# Designing a minibinder against a UrcA family protein

The target is a UrcA family protein from *Lichenibacterium ramalinae*.

Target sequence: MALAAAPVAVQPANATPALSANDRRLVDLADAYEALDRRCNEHTAAHRYDHTSETDDEFDVLTTGFGPLEEECAVTPADSLVGVIAKARLCLSPTARGCADNEHAFSIADDLCRLQAMGGLHV

Starting minibinder: METSEELKEKVIEGLERAVENGGKNIADILEALKRLALESMKKPSPALKELLEKVKEIRKKQKEKEQ

The two are predicted to dock like this:
């Protein structure tokens, strides 16, 4: 019988009010989305005069990264205004805002209503 | 530069249209929601409170139509 517990991953000692797992994930998703936008812009700039099948394929691979981030954002509820703002950041990024749809707006509005009911808003 | 009351009305109108036939300018609605949320992080927001009461009404109408 193995009684040794696997060590829990060392968590940073950021002891200030920690974001919930949902809010942390939403911030990470927004950050990743913005980083992917930057990588796509950098690729375009680096290959402005070098459009080969290889560079086009590289770009296509990069752009496949947006969808999973959008999908996870949509199904992750915000537990505070920090999470709501992160969700809005992702939905309003240059790549996402042209595809914004009604469910993005309702997702944020529903999160806000839920937070209000739990006493998490200054209203 | 839009006031909180104007942002509230923009969101209400946009969400009402989205329930009926799919909204236009969804990015504008998202931006208004973001600005009201940021305001609420700093100080009480009567506009956000009124908006959320209206959102509850809009969602109720939406669910009734889906039945």
């Amino acid at each position: 019988m193995a009684l040794a517990a696997a060590p829990v991953a060392v968590q940073p000692a950021n002891a200030t009010p920690a974001l919930s797992a949902n809010d942390r994930r939403l911030v990470d998703l927004a950050d990743a989305y913005e980083a992917l936008d930057r990588r796509c812009n950098e690729h375009t700039a680096a290959h402005r005069y070098d459009h080969t099948s290889e560079t086009d394929d590289e770009f296509d691979v990069l752009t496949t990264g947006f969808g999973p981030l959008e999908e996870e954002c949509a199904v992750t509820p915000a537990d505070s205004l920090v999470g709501v703002i992160a969700k809005a950041r992702l939905c309003l990024s240059p790549t996402a805002r042209g595809c914004a749809d009604n469910e993005h707006a309702f997702s944020i509005a529903d999160d806000l209503c839920r937070l209000q009911a739990m006493g998490g808003l200054h209203v | 530069m839009e006031t909180s009351e104007e942002l509230k009305e923009k969101v209400i109108e946009g969400l009402e249209r989205a329930v009926e036939n799919g909204g236009k300018n969804i990015a504008d609605i998202l931006e208004a929601l973001k600005r009201l949320a940021l305001e609420s992080m700093k100080k009480p927001s009567p506009a956000l409170k009124e908006l959320l009461e209206k959102v509850k009404e809009i969602r109720k109408k939406q669910k009734e139509k889906e039945q």

All structures and binding effects described here are inferred by computation rather than observed.

## 1. Leu15→Gln

Here Leu15→Gln is examined. Predicted binding is greatly diminished by it. Leu15, in the binder's first helix, rests against the target's Phe106, whereas the glutamine candidate cannot be placed on the target with confidence. A polar amide is probably a poor substitute for hydrocarbon beside this aromatic ring.

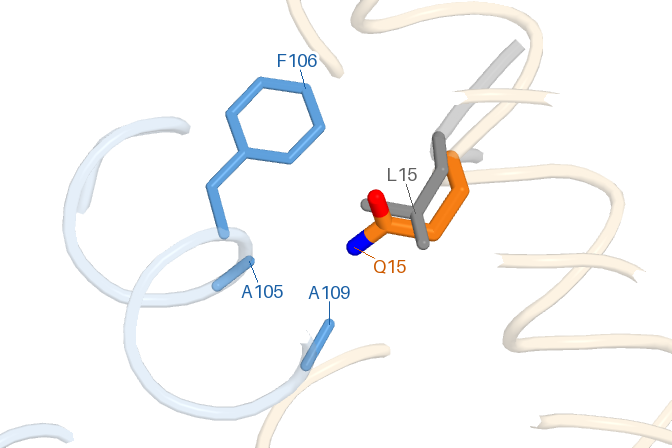
Leu15→Gln near target Ala105, Phe106 and Ala109, with the old side chain gray, the new one orange and target residues blue. Here and below, any dashes link polar atoms that lie close in one sampled model; a bond that most other predictions lack is treated as absent in the text.

## 2. Ser45→Glu

When introduced into this binder, Ser45→Glu impairs predicted binding. This loop serine only grazes the target's His122 and Val123, and the glutamate candidate has no reliable docked structure. So faint a contact does not explain the loss.

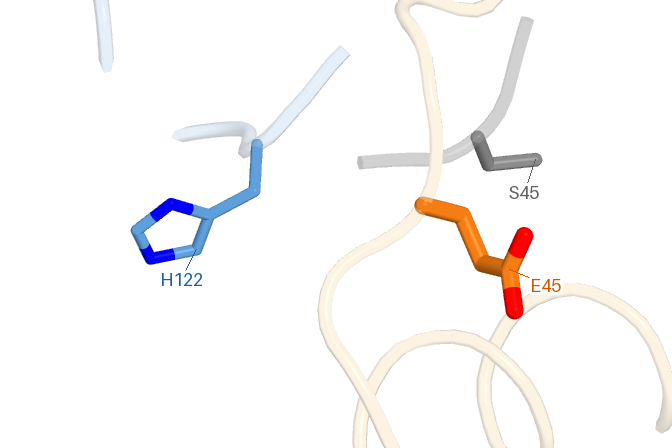
Ser45→Glu near target His122, with the variant laid onto the earlier design's pose.

## 3. Leu30→Phe

Leu30→Phe probably leaves the binder holding the target less tightly, by the prediction. From the second helix, leucine meets target Leu92, His104 and Ala105, and phenylalanine adds Cys91, Ala100 and Ile108. However, binder Ile26 shifts from target Ala100 to Ala105, which binder Leu33 no longer reaches. The rigid ring may gain its contacts by displacing its neighbors.

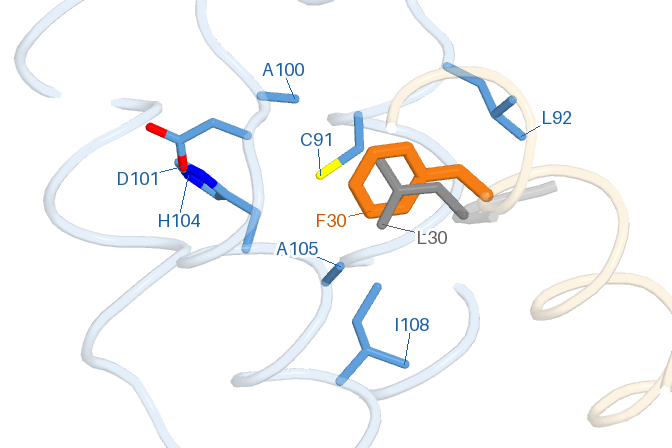
Leu30→Phe among target Cys91, Leu92, Ala100, His104, Ala105 and Ile108.

## 4. Lys34→Gly

The computed affinity of the Lys34→Gly candidate, set against the best design so far, comes out behind. Lysine, in the second helix, lies across target Ala88 and Leu92, a reminder that its hydrocarbon stem can serve as packing material. With glycine, the binding arrangement becomes uncertain. Losing that stem and loosening the helix are both plausible causes.

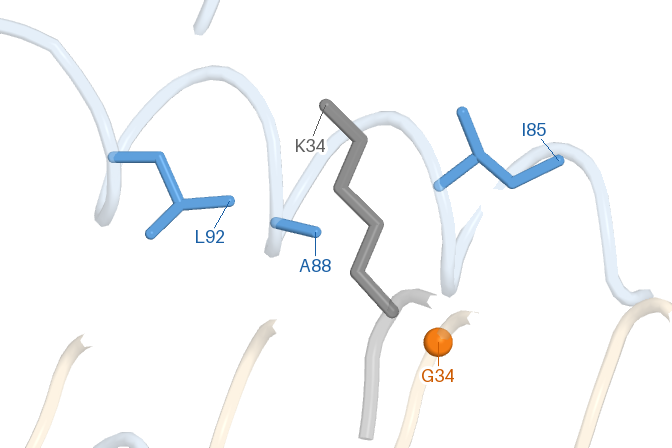
Lys34→Gly beside target Ile85, Ala88 and Leu92.

## 5. Leu33→Lys

Due to Leu33→Lys, the modelled interaction is severely undermined. This second-helix leucine covers target Ala105 and Ile108, and no dependable complex emerges with lysine. These nonpolar partners cannot compensate a charge, so burying one here is likely costly.

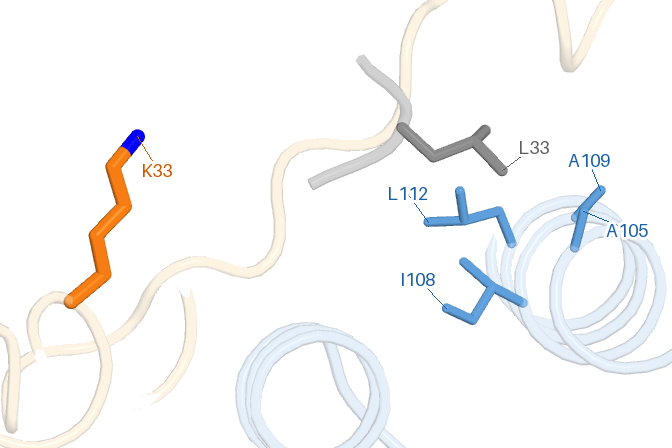
Leu33→Lys near target Ala105, Ile108, Ala109 and Leu112, with the variant laid onto the earlier design's pose.

## 6. Arg59→Tyr

Here Arg59→Tyr is examined. Expected binding falls sharply. Arginine does two jobs from the third helix, leaning on target Phe106 and forming a salt bridge with target Asp110. The tyrosine candidate's placement is unresolved. Tyrosine could pack against a ring but has no positive charge to offer the aspartate, which may account for the drop.

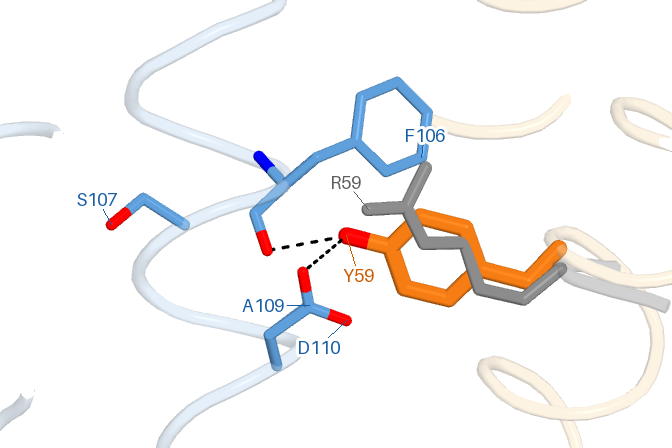
Arg59→Tyr beside target Phe106, Ser107, Ala109 and Asp110.

## 7. Leu52→Val

When introduced into this binder, Leu52→Val has essentially no effect on predicted binding. Both side chains reach target Leu112, Cys113 and Gln116 from the third helix. Elsewhere, binder Ala37 and Gln62 pick up target Ile85 and Phe106, respectively, while binder Leu33 leaves target Ala105. A smaller aliphatic group seems sufficient but brings no advantage, so the starting design remains the best so far.

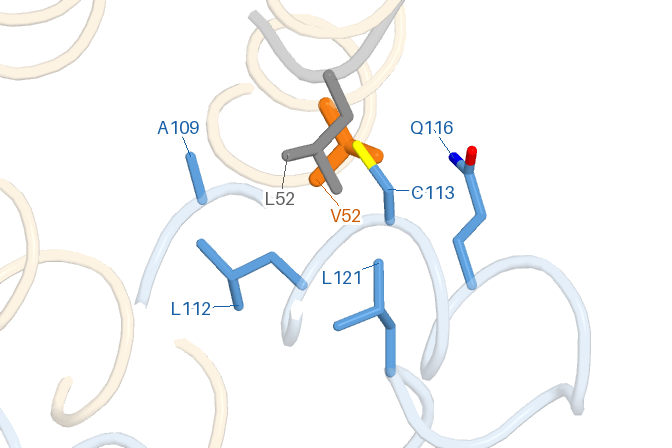
Leu52→Val near target Leu112, Cys113 and Gln116.

## 8. Leu38→Lys

Leu38→Lys probably leaves the binder far less tightly bound, according to the model. Leucine in the second helix sits against target Ile85, while the lysine candidate finds no convincing position. As at position 33, a charge appears unwelcome against a hydrophobic partner.

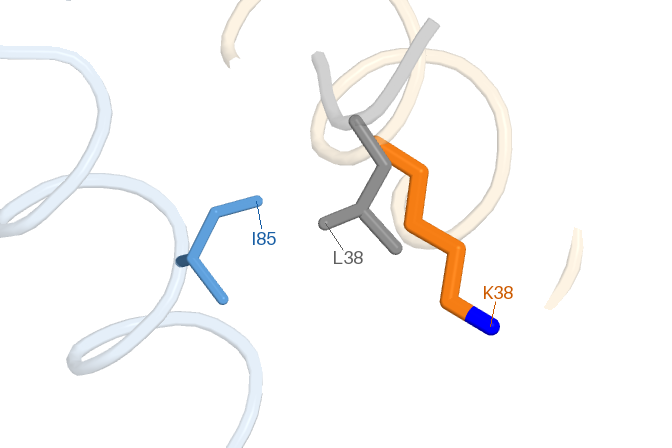
Leu38→Lys near target Ile85, with the variant laid onto the earlier design's pose.

## 9. Ser40→Gln

The computed affinity of the Ser40→Gln candidate comes out ahead. Serine, late in the second helix, hydrogen-bonds to the backbone of target His122. Glutamine bonds instead to the backbone of target Leu121 and also packs against Leu81. Binder Ala37 gains target Ile85, while binder Leu33 loses target Ala105. The longer side chain likely helps by combining a polar tip with a stem that packs. Gln40 is carried forward in the best design so far.

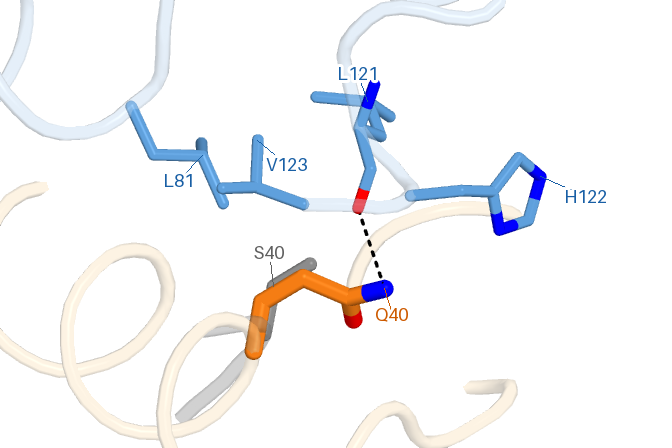
Ser40→Gln near target Leu81, Leu121, His122 and Val123.

## 10. Leu52→Phe

Due to Leu52→Phe, the predicted interaction is badly undermined. The ring keeps leucine's target partners, Leu112, Cys113 and Gln116, and adds Leu121. Binder Leu33 also gains packing, and binder Arg59 a salt bridge to target Glu103. Yet the hydrogen bonds from binder Gln40 to target Leu121 and from binder Gly23 to target Asn102 disappear, as does binder Lys56's contact with target Cys113. Since valine is tolerated here, excess bulk is the likely problem.

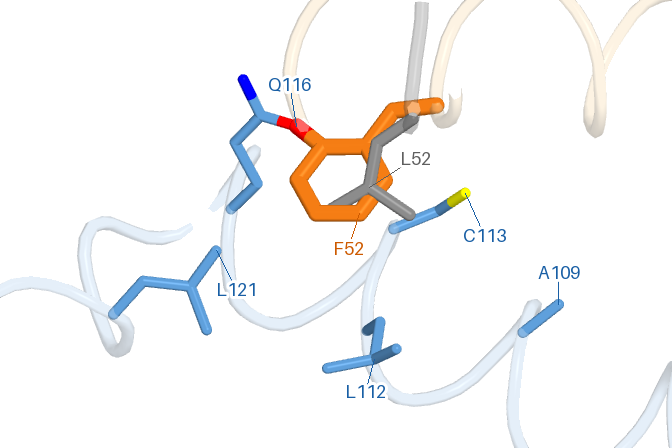
Leu52→Phe near target Leu112, Cys113, Gln116 and Leu121.

## 11. Ala18→Tyr

Here Ala18→Tyr is examined. Modelled binding is strongly diminished by it. Alanine in the first helix touches target Asn102 and hydrogen-bonds to it through its own backbone. Tyrosine packs on Asn102 and Phe106 but lacks that bond, and binder Lys56 loses its bond to target Gln116. A large ring may keep the helix from seating closely.

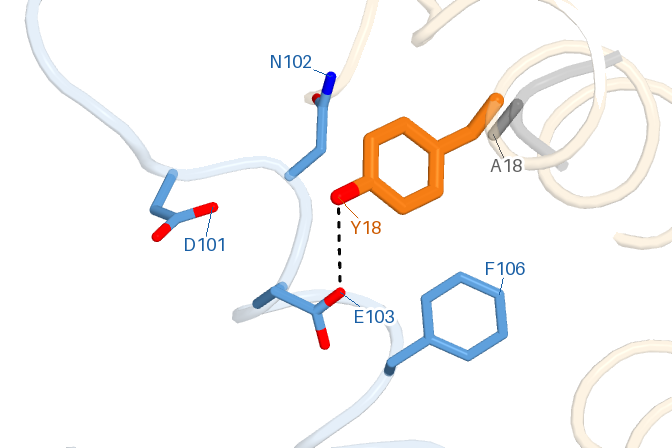
Ala18→Tyr beside target Asp101, Asn102, Glu103 and Phe106.

## 12. Leu30→Ile

When introduced into this binder, Leu30→Ile improves predicted binding. Isoleucine retains target Leu92, His104 and Ala105 and adds Ala88, Cys91 and Ile108. Unlike phenylalanine, it broadens the contact at no cost to its neighbors. Because leucine and isoleucine are isomers, shape is the likely advantage, with branching near the backbone fitting this hollow better. Ile30 joins Gln40 in the best design so far.

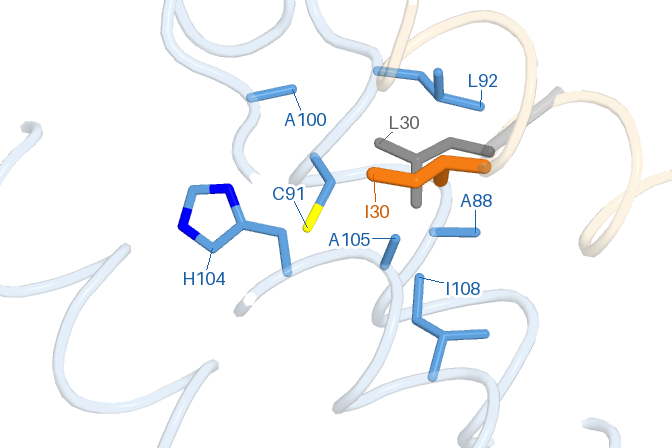
Leu30→Ile among target Ala88, Cys91, Leu92, His104, Ala105 and Ile108.

## 13. Ile26→Met

Ile26→Met probably leaves the binder gripping the target more tightly, as modelled. Isoleucine, in the loop before the second helix, rests on target Ala100, Asp101 and Asn102. Methionine packs on Asp101 and Ala105 and forms a backbone-to-backbone hydrogen bond with Ala100. Binder Asn25 and Gly23 make similar bonds with target Ala100 and Asn102, respectively. Earlier bonds from binder Ala18 and Gly23 to Asn102 are lost, as is binder Leu48's contact with target Leu112. The flexible, unbranched side chain may let the two backbones align. Met26 is kept, giving a new best design so far.

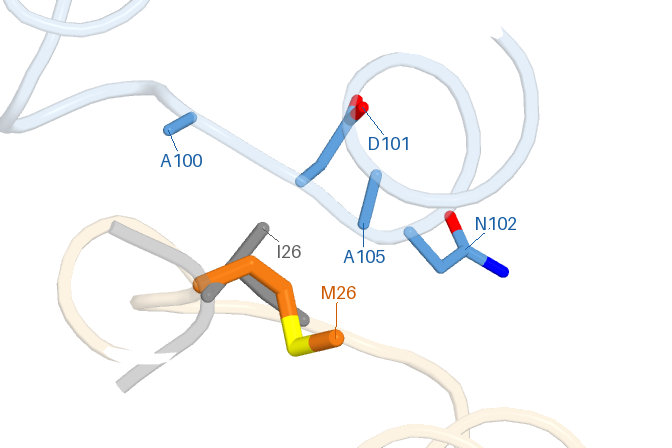
Ile26→Met near target Ala100, Asp101, Asn102 and Ala105.

## 14. Gln62→Tyr

The expected affinity of the Gln62→Tyr candidate comes out behind. Glutamine in the third helix merely brushes target Phe106. Tyrosine packs on Phe106 and Asn102 and hydrogen-bonds to Asn102 and Glu103. However, binder Glu66 now approaches the like-charged target Glu103, and binder Val19 and Met41 lose target Phe106 and Ile85, respectively. Repulsion and disturbed packing may outweigh the new bonds.

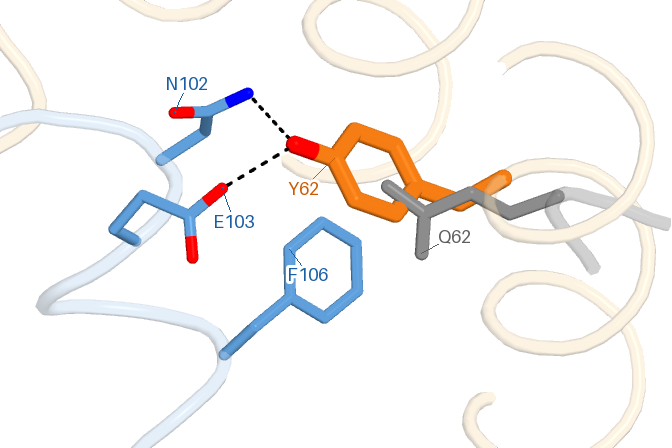
Gln62→Tyr beside target Asn102, Glu103 and Phe106.

## 15. Ala18→Thr

With Ala18→Thr, the computed interaction is largely undisturbed. Alanine by now only skims target Asn102, and threonine packs against it. Binder Asn25 gains hydrogen bonds to the backbone of target Arg97 and Gly98, but binder Gly23 and Asn25 lose their backbone pairing with the target. The exchange seems even, and threonine apparently fits where tyrosine is too large. Ala18 stays.

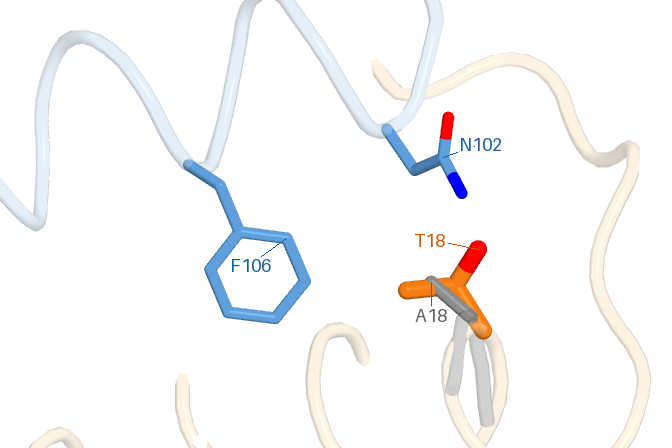
Ala18→Thr near target Asn102 and Phe106.

## 16. Ala27→Arg

Here Ala27→Arg is examined. Predicted binding is practically unaffected by it. Alanine, at the start of the second helix, touches target Arg97, whereas arginine lies along target Leu92 and hydrogen-bonds to its backbone. Binder Ile30 gains target Ala100, and binder Gly23 bonds differently to target Asn102, but the backbone pairing of Gly23 and Asn25 is again lost. Gains and losses appear to cancel, and Ala27 stays.

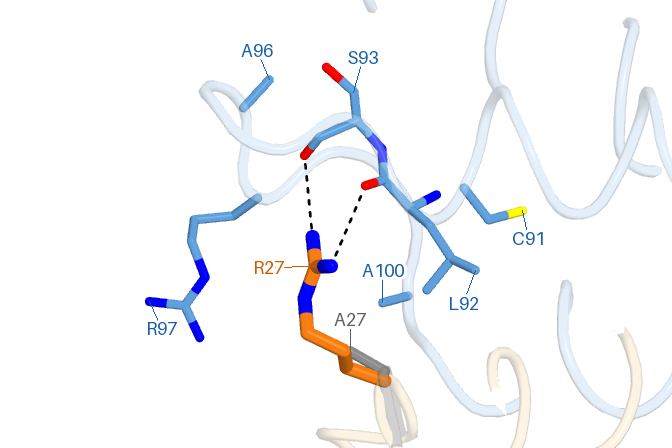
Ala27→Arg near target Leu92, Ala96 and Arg97.

## 17. Ile30→Leu

When introduced into this binder, Ile30→Leu impairs predicted binding. Leucine keeps target Leu92, His104 and Ala105 but gives up Ala88, Cys91 and Ile108. Binder Met26 trades packing on target Ala105 for Ala100, and binder Lys34 gains target Leu92, evidently without making up the difference. This reversal suggests that isoleucine's shape still matters with Met26 present, and Ile30 is retained.

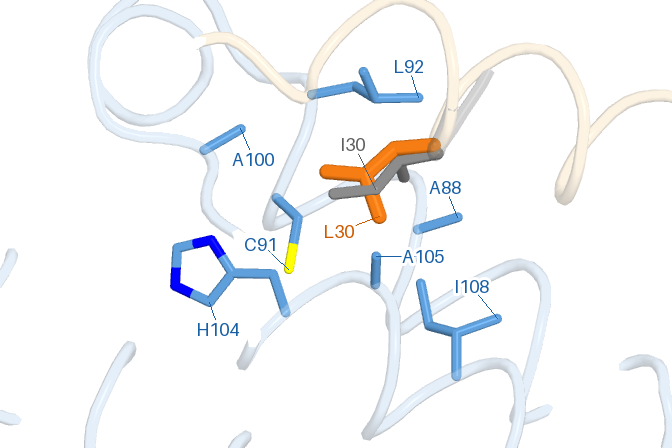
Ile30→Leu among target Ala88, Cys91, Leu92, His104, Ala105 and Ile108.

## What this target wants from a binder

The best design overall carries Ile26→Met + Leu30→Ile + Ser40→Gln. It is predicted to bind far better than the starting design, and its interface is modelled with confidence.

Final sequence: METSEELKEKVIEGLERAVENGGKNMADIIEALKRLALEQMKKPSPALKELLEKVKEIRKKQKEKEQ

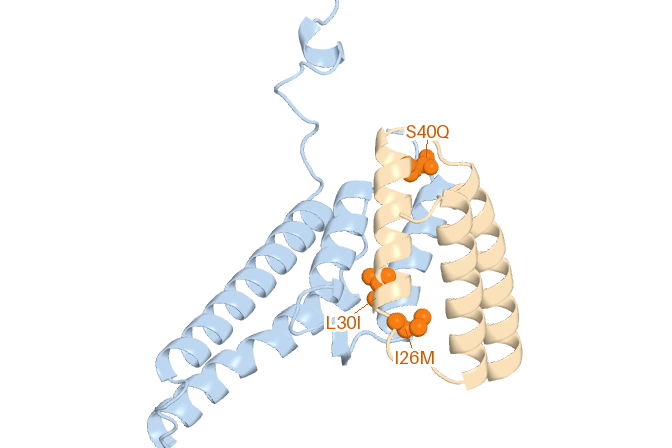
The final complex, with the target pale blue, the binder pale orange and the side chains that differ from the start as orange spheres.

The predictions favor aliphatic binder side chains on the target's hydrophobic surface: Leu15 on Phe106, Leu33 on Ile108, Leu38 on Ile85, and Ile30 in the hollow around Leu92 and Ala105. Binder position 52 accepts leucine or valine against target Leu112 and Cys113.

Around that core, they favor long side chains that also pack. Binder Lys34 lies on target Ala88, binder Gln40 bonds to the backbone of target Leu121, and binder Arg59 pairs with target Asp110. Flexible Met26 accompanies backbone pairing between the binder's loop and target Ala100 and Asn102.

The predictions disfavor glutamine at binder position 15, lysine at 33 or 38, glycine at 34, glutamate at 45, and the aromatic rings tried at 18, 30, 52, 59 and 62. Added contacts seem to help most when the side chain fits without disrupting the surrounding interface.